Redesigning a nanobody against an acyl carrier protein

The target is an acyl carrier protein from Streptomycetaceae: MTDTDHEALIRLVCQVVRLMAPQQPRAVRPADRLVGDLGFHSLALVEMSFTLEGLFSLDEMAMEDARRIVRVQDIADLVREAIEEGAGQMPSDDDLSDLAERYGTVWEPVS

The starting binder is a nanobody, numbered sequentially along its chain: QVQLQESGGGLVQAGGSLRLSCAASGNTISGYAVGWYRQAPGKEREFVAAISSGGRTEYADSVKGRFTISRDNAKNTVYLQMNSLKPEDTAVYYCASFPPRYWGQGTQVTVSS

Folding the sequences together gives this model.
């Protein structure tokens, strides 16, 4: 994955996490902690894991490392590794638009 | 926007079985994950089981081997088969679709010893 693709992935993950975060933050940064900074409790973490699995088409082995996730950056690293190993893929523009619409908003690409 | 209605709760003896249903309306459930959660008096709501849009399942350790979640997208419904019930399973059971999370109204399950 190129540096430009990796940076785009990080921004995408931050946007997805922002949609799902219980505290409805104005912004999400890669260094933010899911529990301590963004308020993800155990139910929200389970739901986020299923959402990420579906969005990035992750297989069961890729999800095995989800227990090590503490910060938003860790999600991006997990997804990047899965994509590089053929165990996941980037969502389409339609997938992202559908997700945003479910939250009552429009997907706004950052790049 | 999907709306969810639980049914199938009730009173059952320990060791018995119940089947809960989570019927969806207002939209198809096929693109959503669905979870079952429960809340006993004085406790926080806890995860029980979930099923992805693709059919992959996850269970809380306390229910593995006893509970089975399934989906029937043609009937727009998700089920929780609960076998070998224990008094500790007594709770209000909620289904929820995600993302985003939309809760049903809950159904009471009471397991007598």

All structures and binding effects described here are computed predictions rather than laboratory measurements.

Say we engineer Ala50Leu into the binder's CDR2. Gain, loss, or no real change in binding? Prediction: a gain. Alanine touches only the target's Phe50, while leucine also reaches Val46 and Glu47 on the same helix. The longer hydrophobic side chain probably fills spare room, though the pose shifts too, and the binder's Ser52 gains a hydrogen bond to the target's Glu53. This variant becomes the parent sequence.

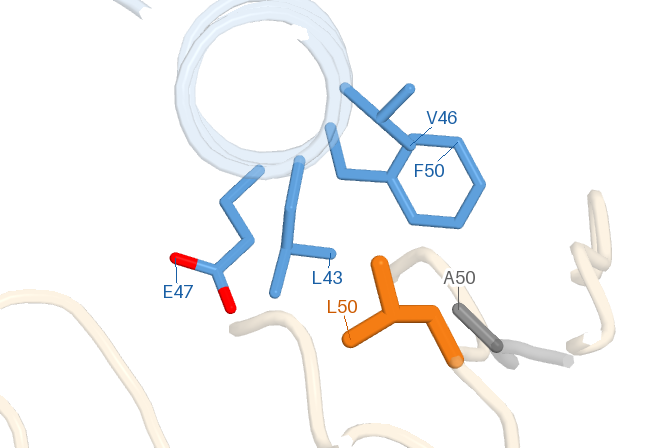
Ala50Leu beside the target's Leu43, Val46, Glu47 and Phe50, with the old side chain in gray, the new one in orange and target residues in blue. Here and below, any dashes link polar atoms that lie close in one sampled model; the text follows the consensus of the predictions, so the two can differ.

Would the binder bind better or worse after Leu50Val? Prediction: worse. Valine keeps the contact with the target's Phe50 but loses Val46 and Glu47. It is just as much a hydrocarbon as leucine, so the likely problem is its shorter reach. Leucine stays.

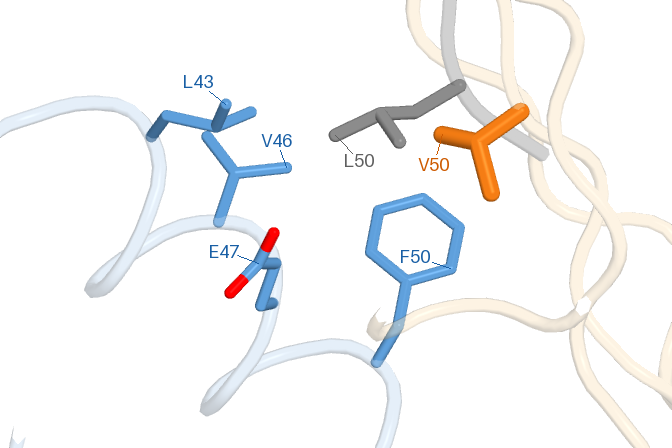
Leu50Val with the target's Leu43, Val46, Glu47 and Phe50.

Does the Tyr32Glu variant, changed in CDR1, bind more tightly or more loosely than the parent sequence? Prediction: much more loosely. Tyrosine both lies against the target's Arg102 and hydrogen-bonds to it. Glutamate offers a salt bridge instead, which apparently cannot replace a broad ring against the arginine. The binder's Leu50 also loses contact with the target's Val46 and Glu47.

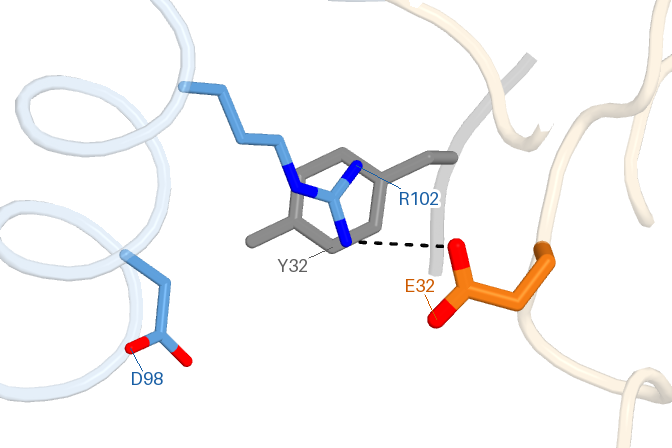
Tyr32Glu with the target's Asp98 and Arg102.

Does binding survive Ser52His, in CDR2, intact? Prediction: no, it weakens sharply. Serine sits against the target's Phe50 and hydrogen-bonds to Glu53. Histidine gives up that bond for new ones to the backbone of the target's Phe50 and Gly54, and the pose shifts. The ring may be too large to fit without disturbing its neighbors.

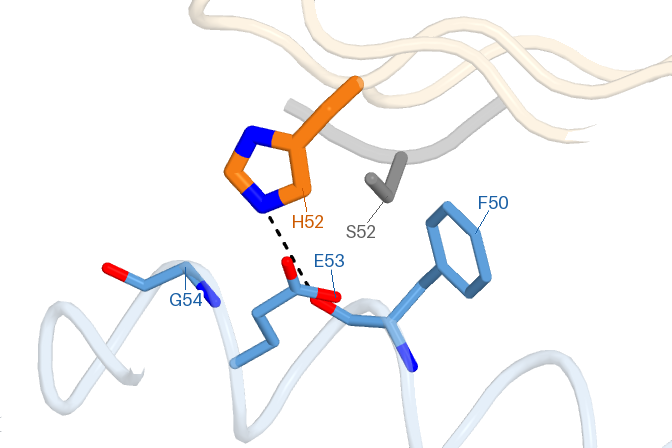
Ser52His with the target's Phe50, Glu53 and Gly54.

Is this binder improved by Gly31Arg in CDR1? Prediction: it appears so. Glycine makes no lasting contact in the parent sequence. Arginine forms a salt bridge with the target's Asp95 and hydrogen-bonds to its Ser57 and the backbone of its Gly54 and Leu55. A long, positive side chain with several hydrogen-bond donors seems well matched to this cluster of oxygens. The change joins Ala50Leu in the parent sequence.

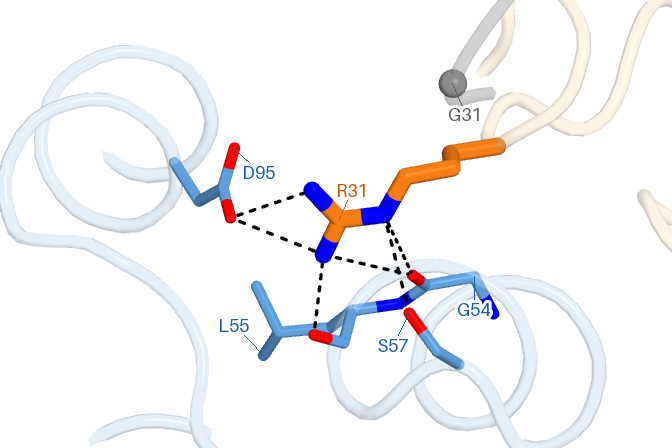
Gly31Arg with the target's Gly54, Leu55, Ser57 and Asp95.

Say we put Leu50Phe into CDR2. Gain, loss, or no real change? Prediction: a large loss. Leucine now rests on the target's Glu47 and Phe50, whereas the ring touches Leu43, Val46 and Phe50. Meanwhile, the binder's Arg31 loses its hydrogen bonds to the target's Gly54, Leu55 and Ser57. Extra bulk here may keep CDR1 from seating properly.

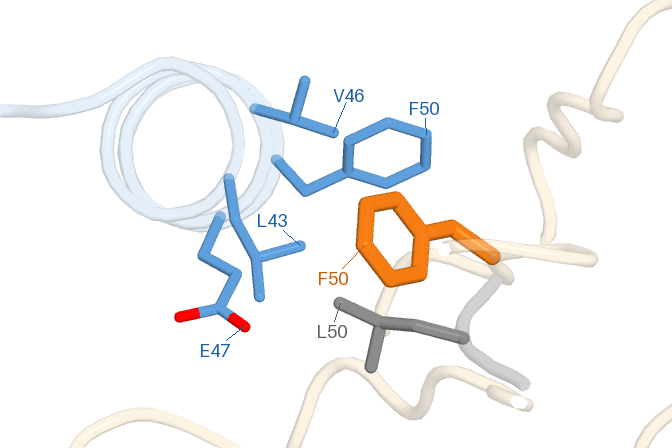
Leu50Phe with the target's Leu43, Val46, Glu47 and Phe50.

Would binding be better or worse after Pro99Asp in CDR3? Prediction: worse. Proline nestles against the target's Leu99 and Tyr103 and makes a backbone hydrogen bond to Arg102. Aspartate only grazes Tyr103. A charged group is probably a poor fit for this hydrophobic patch, and the loop may also miss proline's rigidity.

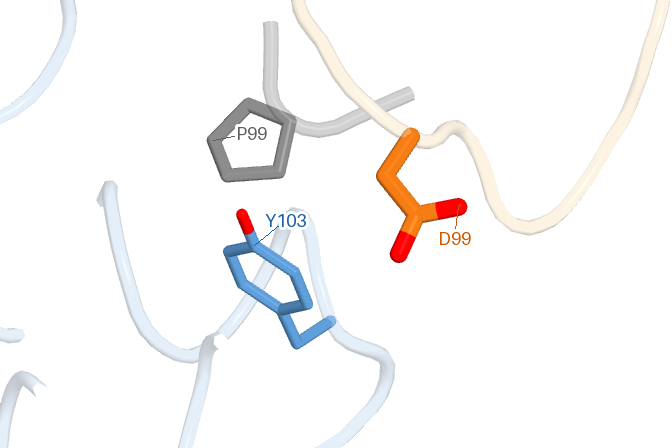
Pro99Asp near the target's Tyr103, with the old binder laid onto the new pose.

Does the Ser52Leu variant hold the target more tightly or more loosely than the parent sequence? Prediction: far more loosely. Leucine still touches the target's Phe50 but cannot make serine's hydrogen bond to Glu53. The pose shifts, and the binder's Arg31 loses its bonds to the target's Gly54, Leu55 and Ser57. Taken with histidine, this suggests that the site needs something small and polar.

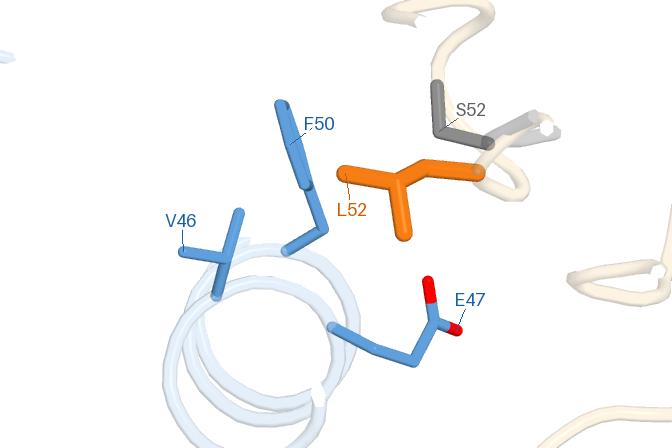
Ser52Leu with the target's Val46, Glu47 and Phe50, the old binder laid onto the new pose.

Does binding come through Ser53Arg, in CDR2, intact? Prediction: no, it weakens. Serine only brushes the target's Glu53 and Gly54, and arginine ends up near the target's Arg102, where the like charges may repel. In the shifted pose, the binder's Arg31 trades its hydrogen bonds around the target's Ser57 for a salt bridge with Asp98 and a backbone bond to Arg102.

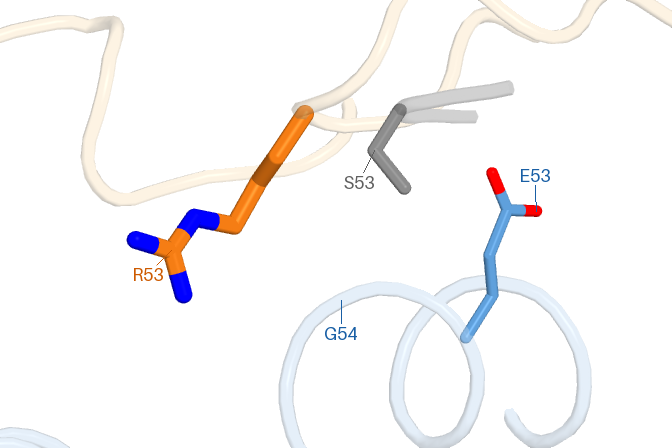
Ser53Arg with the target's Glu53 and Gly54.

Is the binder improved by Arg31Tyr? Prediction: it appears not; binding worsens greatly. Tyrosine finds no stable partner, so the salt bridge to the target's Asp95 goes, along with the hydrogen bonds to its Gly54, Leu55 and Ser57. Size alone is evidently not enough here. Arginine's charge and multiple donors are probably what count.

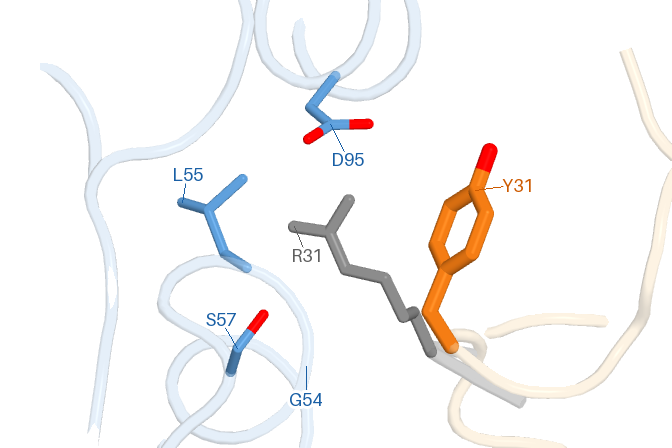
Arg31Tyr with the target's Gly54, Leu55, Ser57 and Asp95.

Say we introduce Arg101Trp in CDR3. Gain, loss, or no real change? Prediction: no real change. This arginine pairs with the target's Glu47 in the starting design but has no consistent contact in the current parent sequence. Tryptophan lies against the target's Met20 and Glu47, while the binder's Arg31 loses its bond to the target's Ser57. The added surface brings no net benefit, and arginine stays.

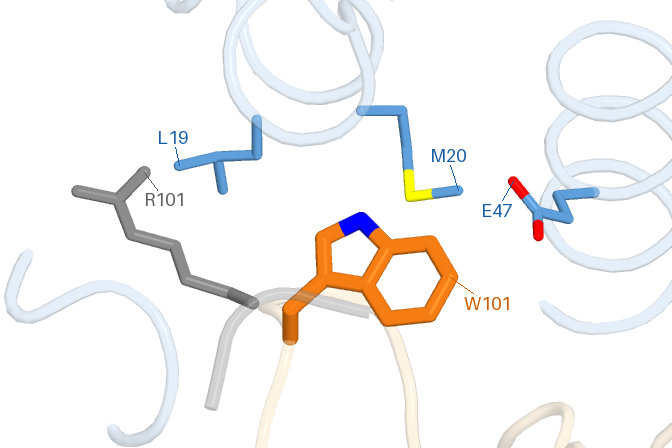
Arg101Trp with the target's Leu19, Met20 and Glu47, the old binder laid onto the new pose.

Would the binder do better or worse with Ser53Glu? Prediction: neither, it should be similar. Where serine makes only glancing contact, glutamate forms a salt bridge with the target's Arg102. But the pose shifts, and the binder's Arg31 again leaves its hydrogen bonds around the target's Ser57 and pairs with Asp98, now close to the like-charged Arg102. The gains and losses may simply cancel. Serine is kept.

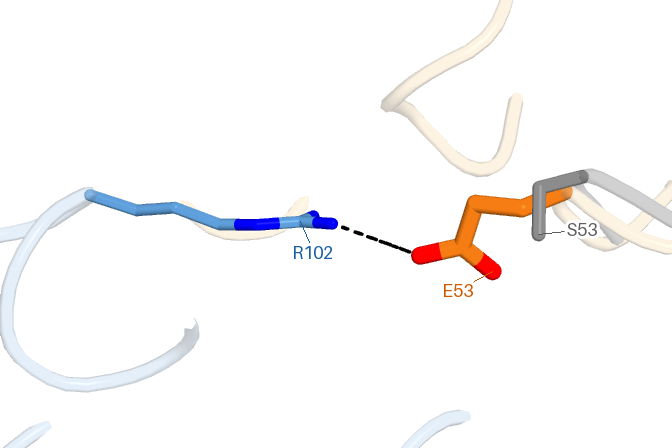
Ser53Glu with the target's Arg102, the old binder laid onto the new pose.

Does Ser97Phe, in CDR3, make binding tighter or looser than in the parent sequence? Prediction: much looser. Serine hydrogen-bonds to the target's Arg102, which phenylalanine scarcely touches. The backbone bond from the binder's Pro99 to that same arginine disappears as well. The bulky ring probably disrupts the way CDR3 holds Arg102.

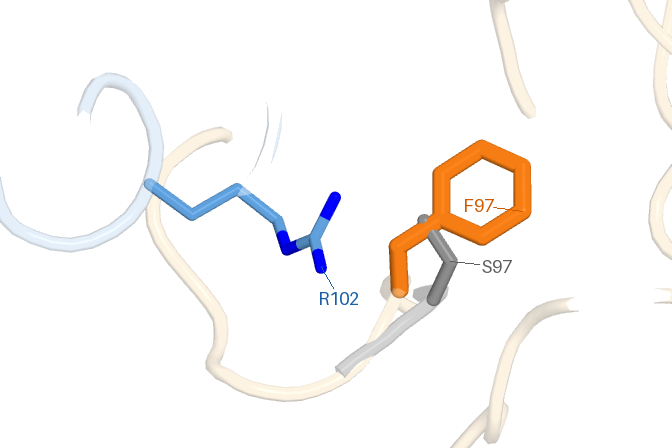
Ser97Phe with the target's Arg102.

Does binding survive Leu50Val now that the binder carries Arg31? Prediction: no, it weakens considerably. Valine again touches only the target's Phe50, giving up Glu47, and the binder's Pro99 loses its backbone bond to the target's Arg102. With alanine and valine apparently too short and phenylalanine too bulky, leucine looks like a matter of fit.

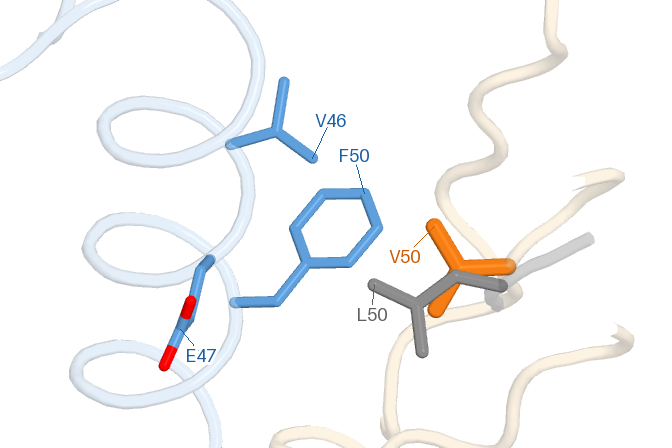
Leu50Val with the target's Val46, Glu47 and Phe50.

Is the binder improved by Ile51Tyr in CDR2? Prediction: it appears not; binding worsens. Isoleucine hardly meets the target's Phe50, and tyrosine makes no regular contact, so direct contacts explain little. The pose does shift, with the binder's Arg31 giving up its bonds around the target's Ser57 and moving toward Asp98 and Arg102. Isoleucine may help by supporting the shape of the loop.

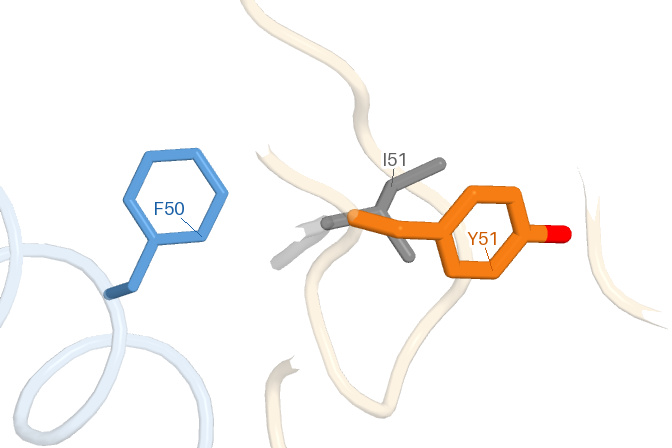
Ile51Tyr with the target's Phe50.

Say we engineer Gly54Leu into the binder's CDR2. Gain, loss, or no real change? Prediction: a gain. Glycine offers only a backbone hydrogen bond to the target's Glu53. Leucine keeps it and adds packing against Glu53, Asp59 and Glu60, while the binder's Ser53 gains its own backbone bond to the target's Glu53. Even acidic residues have carbon stems to lean on, and leucine probably benefits by covering them while preserving the existing bonds. The change enters the parent sequence.

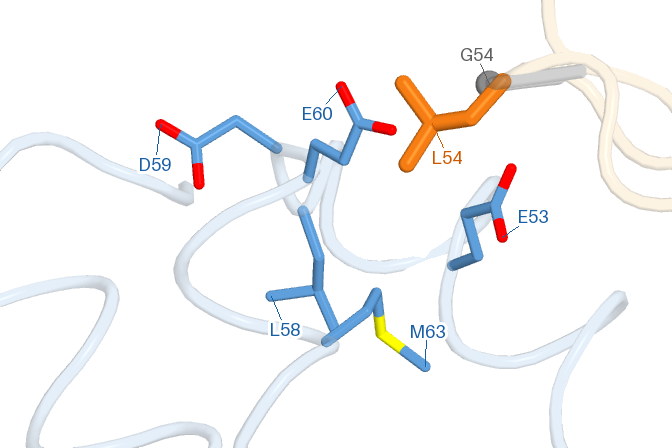
Gly54Leu with the target's Glu53, Leu58, Asp59, Glu60 and Met63.

Would the binder bind better or worse after Tyr32Gln? Prediction: worse. In this parent sequence, tyrosine lies against the target's Arg102 and hydrogen-bonds to Asp98. Glutamine makes only a hydrogen bond to Arg102, and the binder's Ser97 loses its own bond to that residue. As with glutamate, a polar link seems a poor substitute for the aromatic ring, so tyrosine stays.

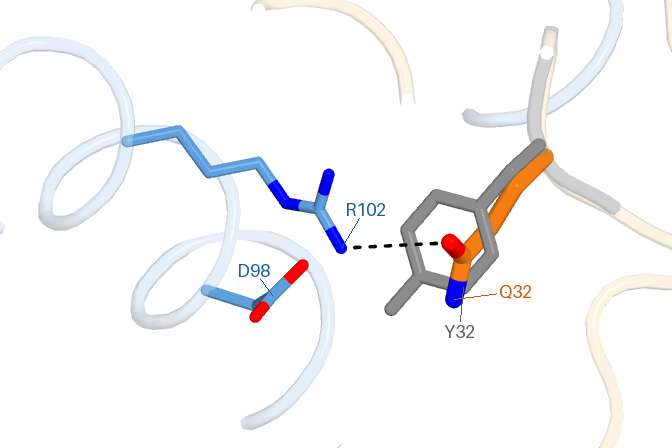
Tyr32Gln with the target's Asp98 and Arg102.

The best design overall is Gly31Arg/Ala50Leu/Gly54Leu. It is predicted to bind far better than the starting nanobody, and its interface is modelled with confidence.

Its sequence is: QVQLQESGGGLVQAGGSLRLSCAASGNTISRYAVGWYRQAPGKEREFVALISSLGRTEYADSVKGRFTISRDNAKNTVYLQMNSLKPEDTAVYYCASFPPRYWGQGTQVTVSS

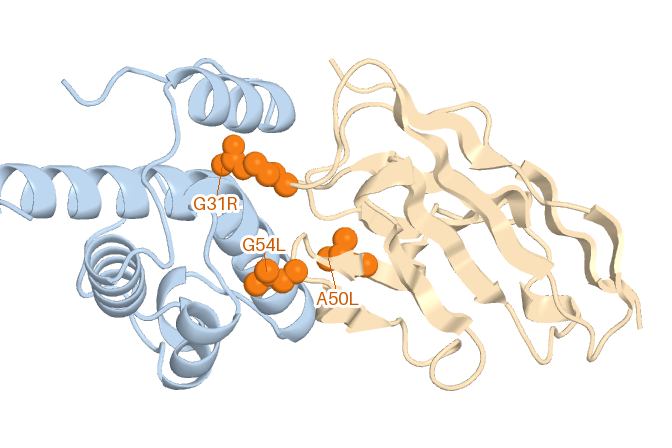
The final complex, with the target in pale blue, the binder in pale orange and the side chains that differ from the start as orange spheres.

So what does this target want from a binder? Along the helix bearing its Glu47, Phe50 and Glu53, the predictions favor a closely fitted CDR2. That means a medium-sized hydrophobic leucine at binder position 50, a small serine at 52 to hydrogen-bond with Glu53, and a leucine at 54 to cover Glu53, Asp59 and Glu60. At binder position 31 they favor arginine, which links the target's Asp95 with its Ser57 and the nearby backbone.

Around the target's Arg102, the predictions favor an aromatic tyrosine at binder position 32, a small hydrogen-bonding serine at 97, and a proline at 99 that also meets the target's Leu99 and Tyr103. Binder position 101 tolerates tryptophan and 53 tolerates glutamate, with no expected gain from either.

The predictions argue against bulkier side chains at binder positions 51, 52 and 97, shorter or aromatic ones at 50, tyrosine at 31, positive charge at 53, aspartate at 99, and trading the ring at 32 for a flexible polar group. All the changes that improve predicted binding extend a glycine or alanine onto nearby target surface. A new contact elsewhere is worth little if it costs Arg31 its hydrogen bonds or loosens the hold on the target's Arg102.